Mutating a nanobody against the UPF0235 protein D8676_09925

The target, the alphaproteobacterial UPF0235 protein D8676_09925 or a domain of it: MTACYRTRPDGLDLFVRLTPKSSVEAIDGLQETADGATHLAVRVRPVPEKGAANAALEKLLAKRLGLPKRAVSVVAGSTSRLKTVRLTGDAAELAEAVDAAIRLAEQGKGR

The starting binder, a 117-residue nanobody: QVQLQESGGGLVQPGGSLRLSCAASGFTFSTYFMRWYRQAPGEEREFVAFINEDGDYINYADSVKGRFTISRDNGKNTLYLQMNSLKPEDTAVYFCVANSEDSEKSWGQGTQVTVSS

Predicted structure:
């Protein structure tokens, strides 16, 4: 099974496909790229300039996962729509929280 | 100073219910993320439930989903955990845990829940 994250001893690296300049901010569930890799699809409002979309992504995830701002950081793909976001915290809680967010997004689609 | 005081623990039979409360003071409760954790003897602390500032986003550990309900009353600065269909494996000390966007987790002293016939 392909997951959109990799666990770490001190947290979790989350693989995100970011859509900026959206009318809403949301976690939309899993999305596969053409090469079969799996990303968490996320929409944010800011335009993709000067790090504004990255900052909105970090804020959305920190709020949704209950983390301090410093615990959420885009660590790869800063100028790309495909990003790695590093989350610092309880790895098991974070994995469950991400899985739950995926389930909620998928329920909204298939209900 | 973040102050968290849990209450409502006790001895209950399997299948029973308990409601835990956590009274919070020393901070602006409505801006804090809240959690319940638990710890059985000889085990690591285990995540139980999460609720965001406004109560509109909630998450549970798989082991308690469908049986436990986290809630908060920001007018009373109180966090709750309703525990139904209790099982012996729910026996633990339950901790109220708080943090904000700008802080690390603060922990209460815990309240003992014992599920035994």
């Amino acid at each position: 099974m392909t997951a959109c994250y990799r666990t770490r001893p001190d947290g979790l690296d989350l693989f995100v496909r970011l859509t900026p300049k959206s009318s809403v901010e949301a976690i939309d569930g899993l999305q596969e790229t053409a090469d079969g890799a799996t990303h968490l699809a996320v929409r944010v409002r800011p335009v993709p300039e000067k790090g504004a979309a990255n900052a909105a992504l970090e804020k959305l995830l920190a709020k949704r996962l209950g983390l301090p701002k410093r615990a959420v950081s885009v660590v790869a793909g800063s100028t790309s729509r495909l990003k790695t976001v590093r989350l610092t915290g309880d790895a098991a809680e974070l994995a469950e929280a991400v899985d739950a967010a995926i389930r909620l997004a998928e329920q909204g689609k298939g209900r | 100073q973040v102050q968290l005081q849990e209450s409502g623990g006790g001895l209950v039979q399997p299948g029973g219910s308990l409601r835990l409360s956590c009274a919070a003071s020393g901070f602006t409760f409505s801006t804090y993320f809240m959690r319940w954790y638990r710890q059985a003897p000889g085990e690591e602390r285990e995540f139980v439930a999460f609720i965001n500032e406004d109560g509109d986003y909630i998450n549970y550990a798989d082991s308690v989903k469908g049986r436990f309900t986290i809630s908060r009353d920001n007018g009373k600065n109180t966090l709750y955990l309703q525990m139904n269909s209790l099982k012996p494996e729910d026996t633990a000390v339950y901790f109220c845990v708080a943090n904000s966007e700008d802080s690390e987790k603060s922990w209460g002293q815990g309240t003992q829940v014992t599920v035994s016939s």

The site centres on the target loop G66–P68, flanked by helical residues K63, R64 and L65 on one side and K69 and R70 on the other. Beside this basic stretch lie the acidic D90, E93 and E96, followed by R103 and L104. Both chains are numbered sequentially, without an antibody numbering scheme.

Every structure and outcome here is computed, and none is measured. Each design mutates the baseline, the best binder so far, and is compared with it.

The first design makes N99Q in CDR3, where the asparagine hydrogen-bonds to the backbone of target G66. The mutation is predicted to destabilize the complex. No reliable binding pose emerges, perhaps because the extra methylene carries the amide past its partner.

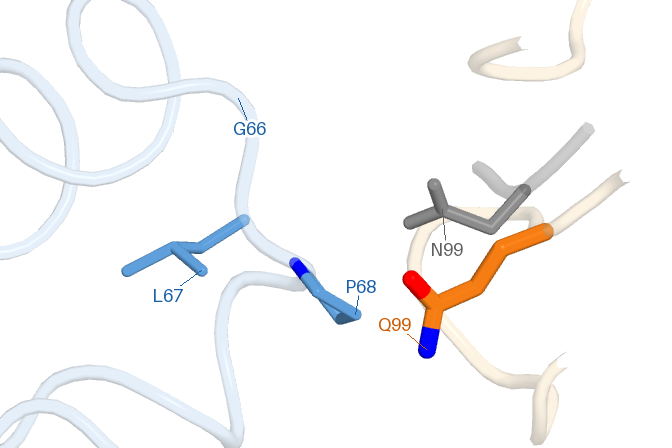
N99Q beside target G66, L67 and P68, with the old side chain gray, the new one orange and target residues blue. Each close-up shows one of several predicted models, with close polar atoms joined by dashes; the text follows the consensus of the predictions, so the two can differ.

S103Y replaces a CDR3 serine that only grazes target P68. The predicted effect is strongly negative. The binder's placement becomes uncertain, and a plausible reading is that a large ring lacks room beside the target loop.

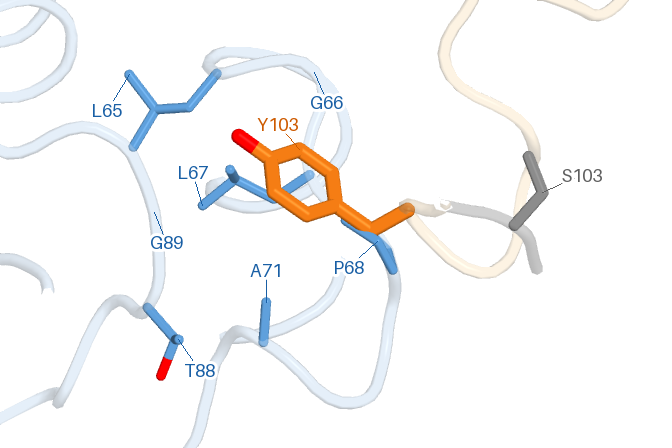
S103Y, overlaid on the baseline pose, near target G66, L67, P68 and A71.

Also in CDR3, E101R changes a residue that lies against target K69 and shares a backbone-to-backbone hydrogen bond with it. This is predicted to destabilize the complex greatly. No dependable contacts remain to inspect, but a positive charge would probably be repelled by the lysine.

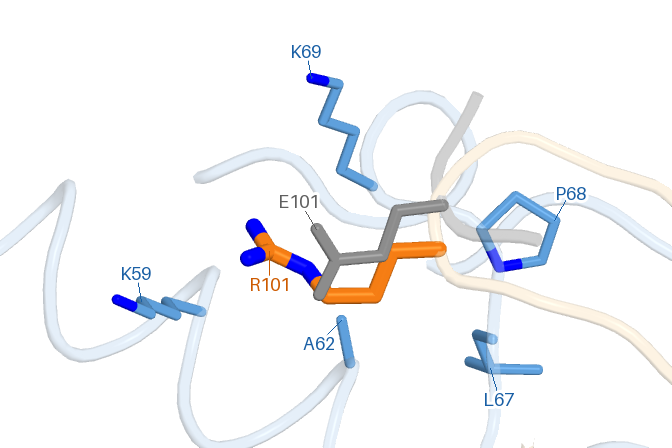
E101R with target K59, A62 and K69.

In CDR2, F50I removes a ring that rests on target L65 and G66. A large negative effect is predicted, with no trustworthy pose. The smaller, branched isoleucine probably cannot cover the surface that a flat ring does.

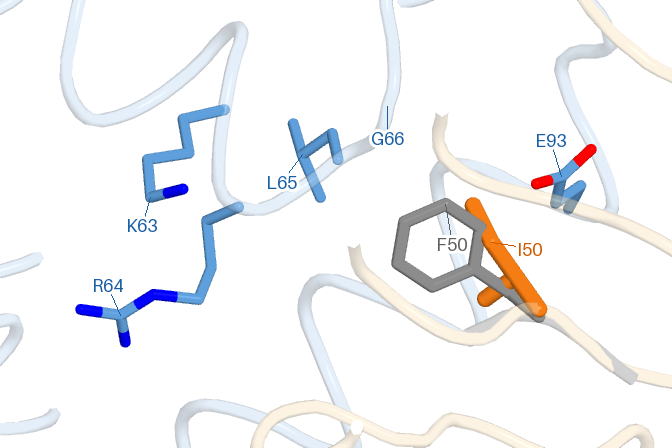
F50I, superimposed on the baseline pose, near target L65, G66 and E93.

N99T returns to the CDR3 asparagine that bonds to the backbone of target G66. It is predicted to destabilize the complex severely, leaving the pose unresolved. Since the longer glutamine and shorter threonine both lose ground, the bond may need asparagine's particular reach.

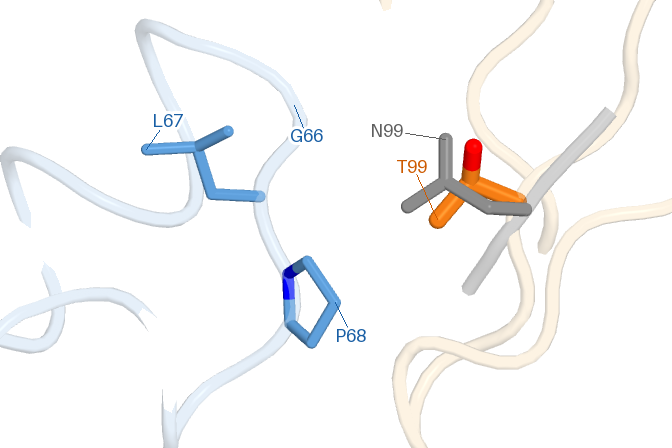
N99T, placed on the baseline pose, beside target G66, L67 and P68.

E53W/E104Q alters two binder glutamates, E53 in CDR2 and E104 in CDR3, which form salt bridges with target K63 and R70, respectively. The predicted effect is sharply negative, and the binder finds no convincing position. Lost charge pairing is a likely cause, although the tryptophan's bulk may matter and neither mutation is tested alone.

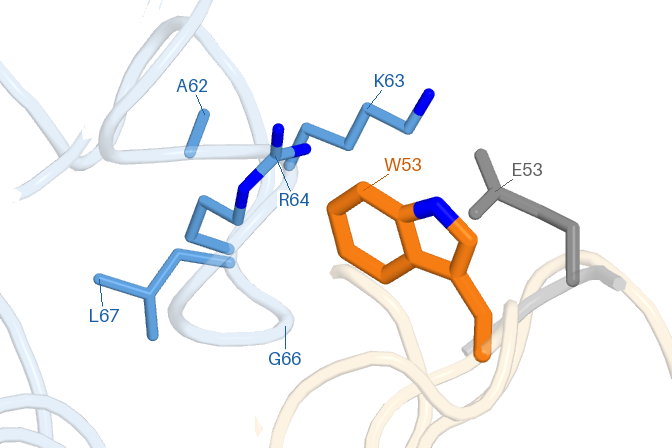
E53W with target K63, R64 and G66.

R35E changes a CDR1 arginine that hydrogen-bonds to the backbone of target L65 and G66 and forms a salt bridge with target E93. The mutation is predicted to destabilize the complex markedly. The pose is uncertain, but glutamate cannot donate arginine's hydrogen bonds and would probably repel E93.

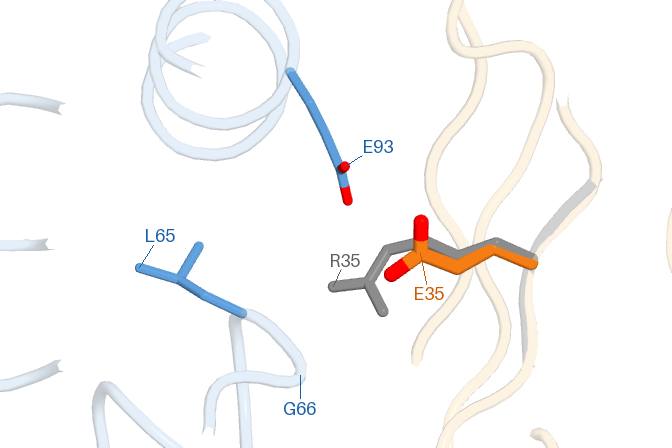
R35E, overlaid on the baseline pose, with target L65, G66 and E93.

Nearby in CDR1, F33I replaces a phenylalanine lying against target K63 and G66. Its predicted effect is strongly negative, and no clear binding mode remains. Glycine leaves its backbone exposed, which may suit a flat ring better than a branched chain.

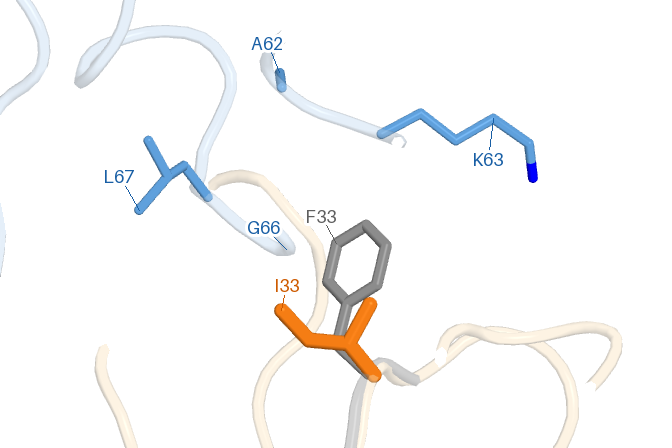
F33I, set on the baseline pose, near target K63 and G66.

F33Y/D102E adds a hydroxyl to that same ring and lengthens the CDR3 aspartate that pairs with target K69. Together they are predicted to stabilize the complex, and both enter the baseline. Binder Y33 retains the ring's contacts, while E102 keeps the salt bridge and adds a backbone hydrogen bond with target R70. Elsewhere, binder N59 and D62 gain packing against target L104 and R103, respectively, while binder R35 loses its hold on target E93 and binder Y37 its bond to target D90. Glutamate's longer reach may help, but the two contributions cannot be separated.

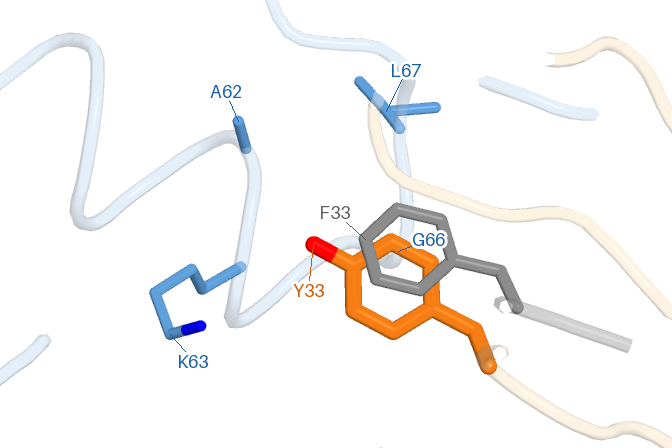
F33Y with target A62, K63, G66 and L67.

Y33M/S100I exchanges the ring on target K63 and G66, along with a CDR3 serine that brushes target L67 and P68. The pair is predicted to destabilize the complex greatly and yields no reliable pose. Loss of the ring, crowding by isoleucine or both could be responsible.

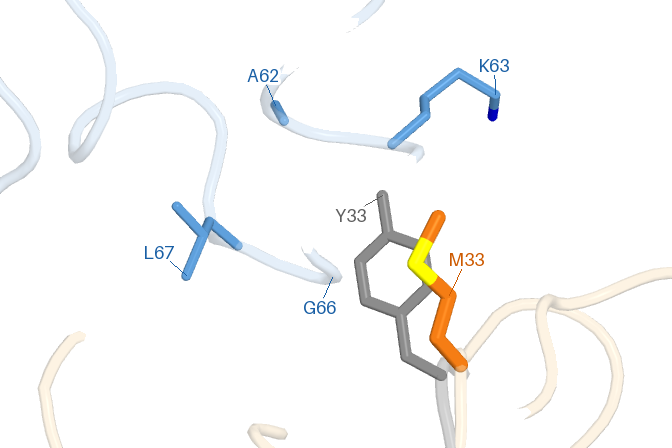
Y33M, superimposed on the baseline pose, near target K63 and G66.

Y33I changes only the tyrosine that covers target K63 and G66. The predicted effect is large and negative, with the binder's position in doubt. This echoes F33I and suggests that hydrophobicity alone is insufficient here.

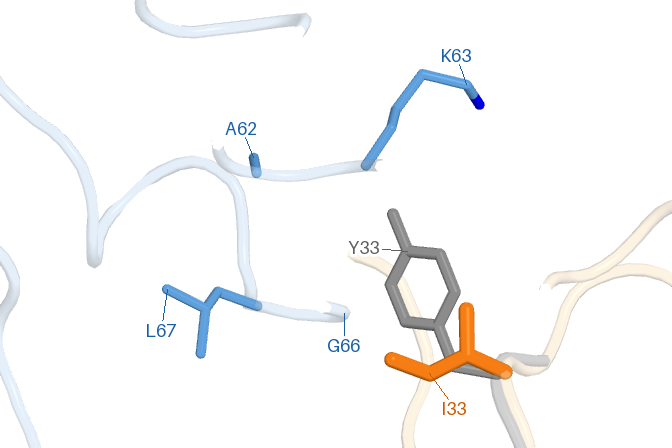
Y33I, overlaid on the baseline pose, beside target K63 and G66.

Y33S puts a small polar residue at the same contact with target K63 and G66. It is predicted to destabilize the complex severely. No credible pose results, suggesting that a hydroxyl cannot stand in for the ring.

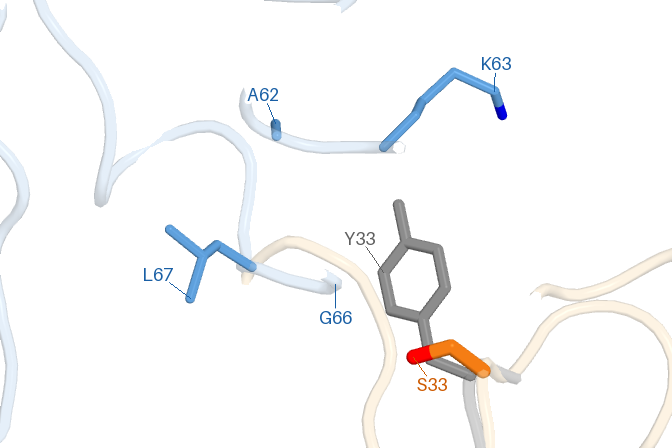
Y33S, placed on the baseline pose, with target K63 and G66.

In CDR2, Y57D replaces a tyrosine nestled against target R64 and L104. A strongly negative effect is predicted, and the interface is left undefined. Aspartate might attract the arginine, but it probably gives up too much packing and suits the leucine poorly.

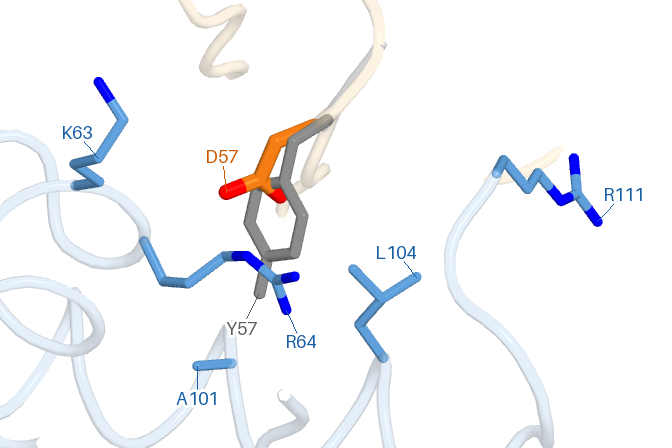
Y57D, set on the baseline pose, near target R64, L104 and R111.

R35N shortens the CDR1 arginine, which in this baseline bonds to the backbone of target L65 and G66 without a salt bridge. The change is predicted to destabilize the complex greatly, leaving no dependable pose. Taken with R35E, this suggests that arginine matters for reaching the backbone as well as for its charge.

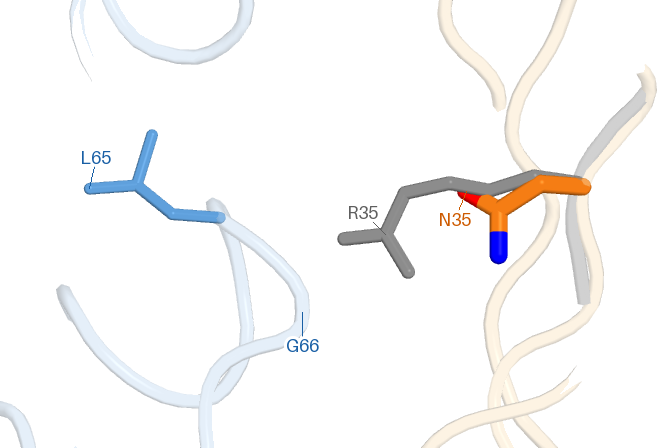
R35N, overlaid on the baseline pose, with target L65 and G66.

Y33D/S100N alters the binder's ring over target K63 and G66 and its light contact with target L67 and P68. The predicted effect is heavily negative, and the binder cannot be placed with confidence. Ring loss would fit the earlier results, though S100N may contribute.

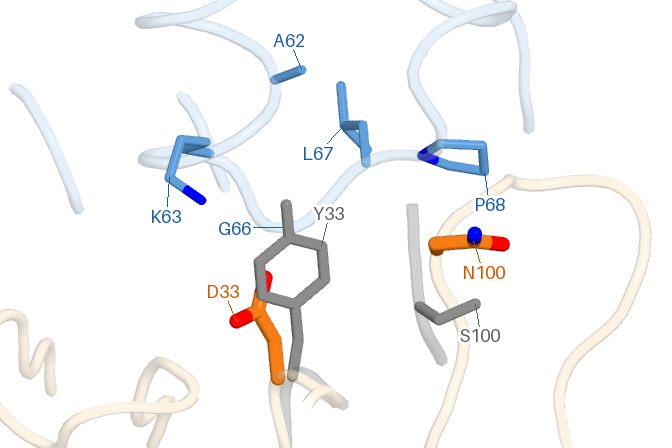
Y33D/S100N, superimposed on the baseline pose, near target K63, G66, L67 and P68.

D56Y changes a CDR2 aspartate that has no consistent contact with the target. The predicted effect is positive, and the mutation joins the baseline. The tyrosine only skims target L104, but the pose shifts. Binder R35 regains its packing and salt bridge with target E93, to which binder Y37 also gains a hydrogen bond. Meanwhile, binder F47, N59 and D62 lose packing against target E96, L104 and R103, respectively. The benefit may come from this repositioning more than from the ring's own contact.

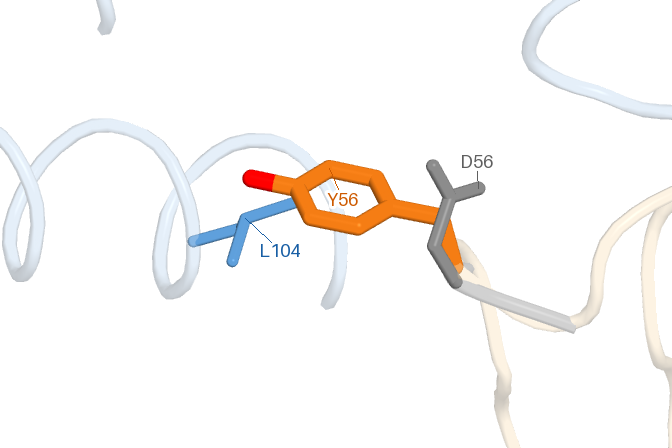
D56Y near target L104, with the previous binder overlaid on the new pose.

Y33F removes the hydroxyl from the ring on target K63 and G66, restoring the starting residue. This is predicted to stabilize the complex and is carried forward. The ring keeps the same partners, and binder E101 now also leans on target K63. The hydroxyl appears dispensable, though the contacts do not clearly explain why removing it helps.

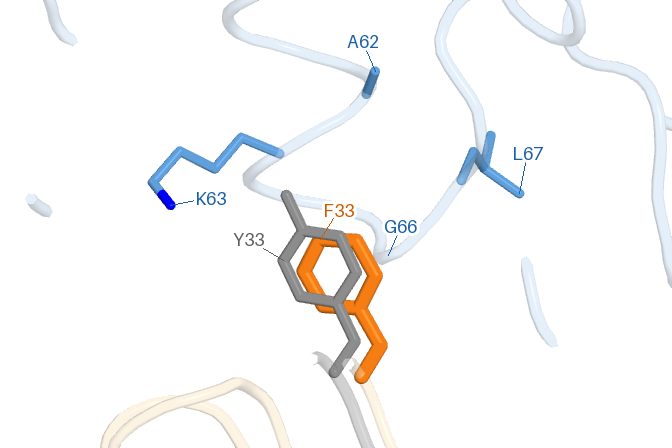
Y33F with target A62, K63, G66 and L67.

N59E replaces a CDR2 asparagine that now sits against target A97. The predicted effect is negative. The glutamate packs against target E96 and A97 and hydrogen-bonds to the A97 backbone, but its charge lies close to target E93 and E96. Binder Y56 also loses a hydrogen bond that it makes in the baseline to the backbone of target K109. Repulsion and this loss probably outweigh the added contacts.

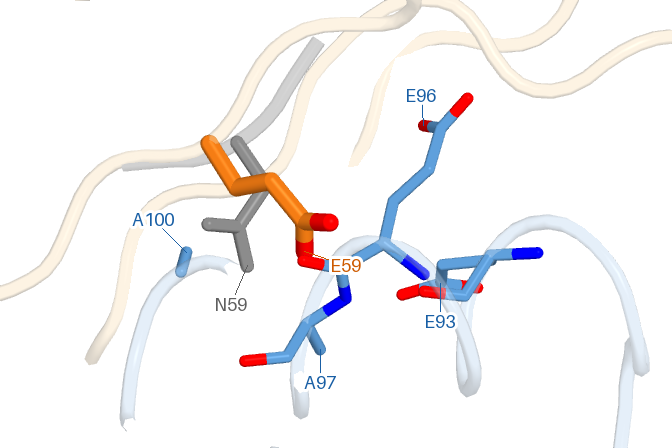
N59E among target E93, E96, A97 and A100.

F33E/F50V replaces the binder rings that meet at target G66, F33 also touching target K63 and F50 target L65. The design is predicted to destabilize the complex greatly and gives no reliable pose. Lost aromatic packing is the likely cause, in keeping with the single mutations at both positions.

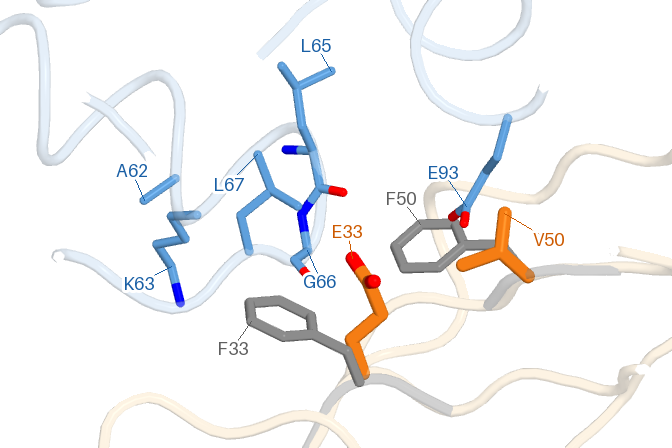
F33E/F50V, placed on the baseline pose, near target K63, L65, G66 and E93.

The best design overall carries D56Y/D102E, with position 33 back at phenylalanine, and its predicted effect relative to the start is strongly positive. Its sequence is: QVQLQESGGGLVQPGGSLRLSCAASGFTFSTYFMRWYRQAPGEEREFVAFINEDGYYINYADSVKGRFTISRDNGKNTLYLQMNSLKPEDTAVYFCVANSEESEKSWGQGTQVTVSS

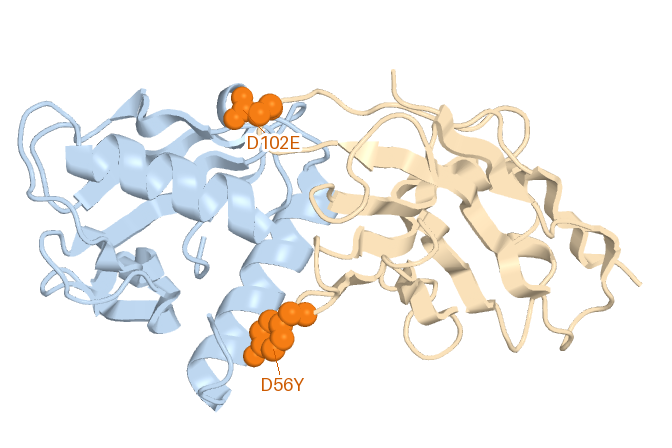
The final complex, with the target pale blue, the binder pale orange and the side chains of D56Y/D102E as orange spheres.

Against this target, the predictions favor a binder that surrounds target G66 with flat rings and well-placed hydrogen bonds. Binder F33 and F50 supply the rings, while R35 and N99 reach the target backbone. Around them, acidic side chains suit the basic surface, with binder E53, E102 and E104 pairing with target K63, K69 and R70, respectively, and binder E101 lying against target K63. Binder Y37 offers a hydroxyl to target D90 and E93.

The predictions also favor aromatic residues in CDR2. In the final model, binder Y57 rests on target R64 and L104, and both it and Y56 meet the target's terminal R111, which forms a salt bridge with binder D54. They disfavor removing the rings at binder positions 33, 50 and 57, changing the reach of R35 or N99, and adding a bulky ring at 103. Like charges also fare poorly, whether a positive residue at binder position 101 near target K69 or a negative one at 59 near target E93 and E96.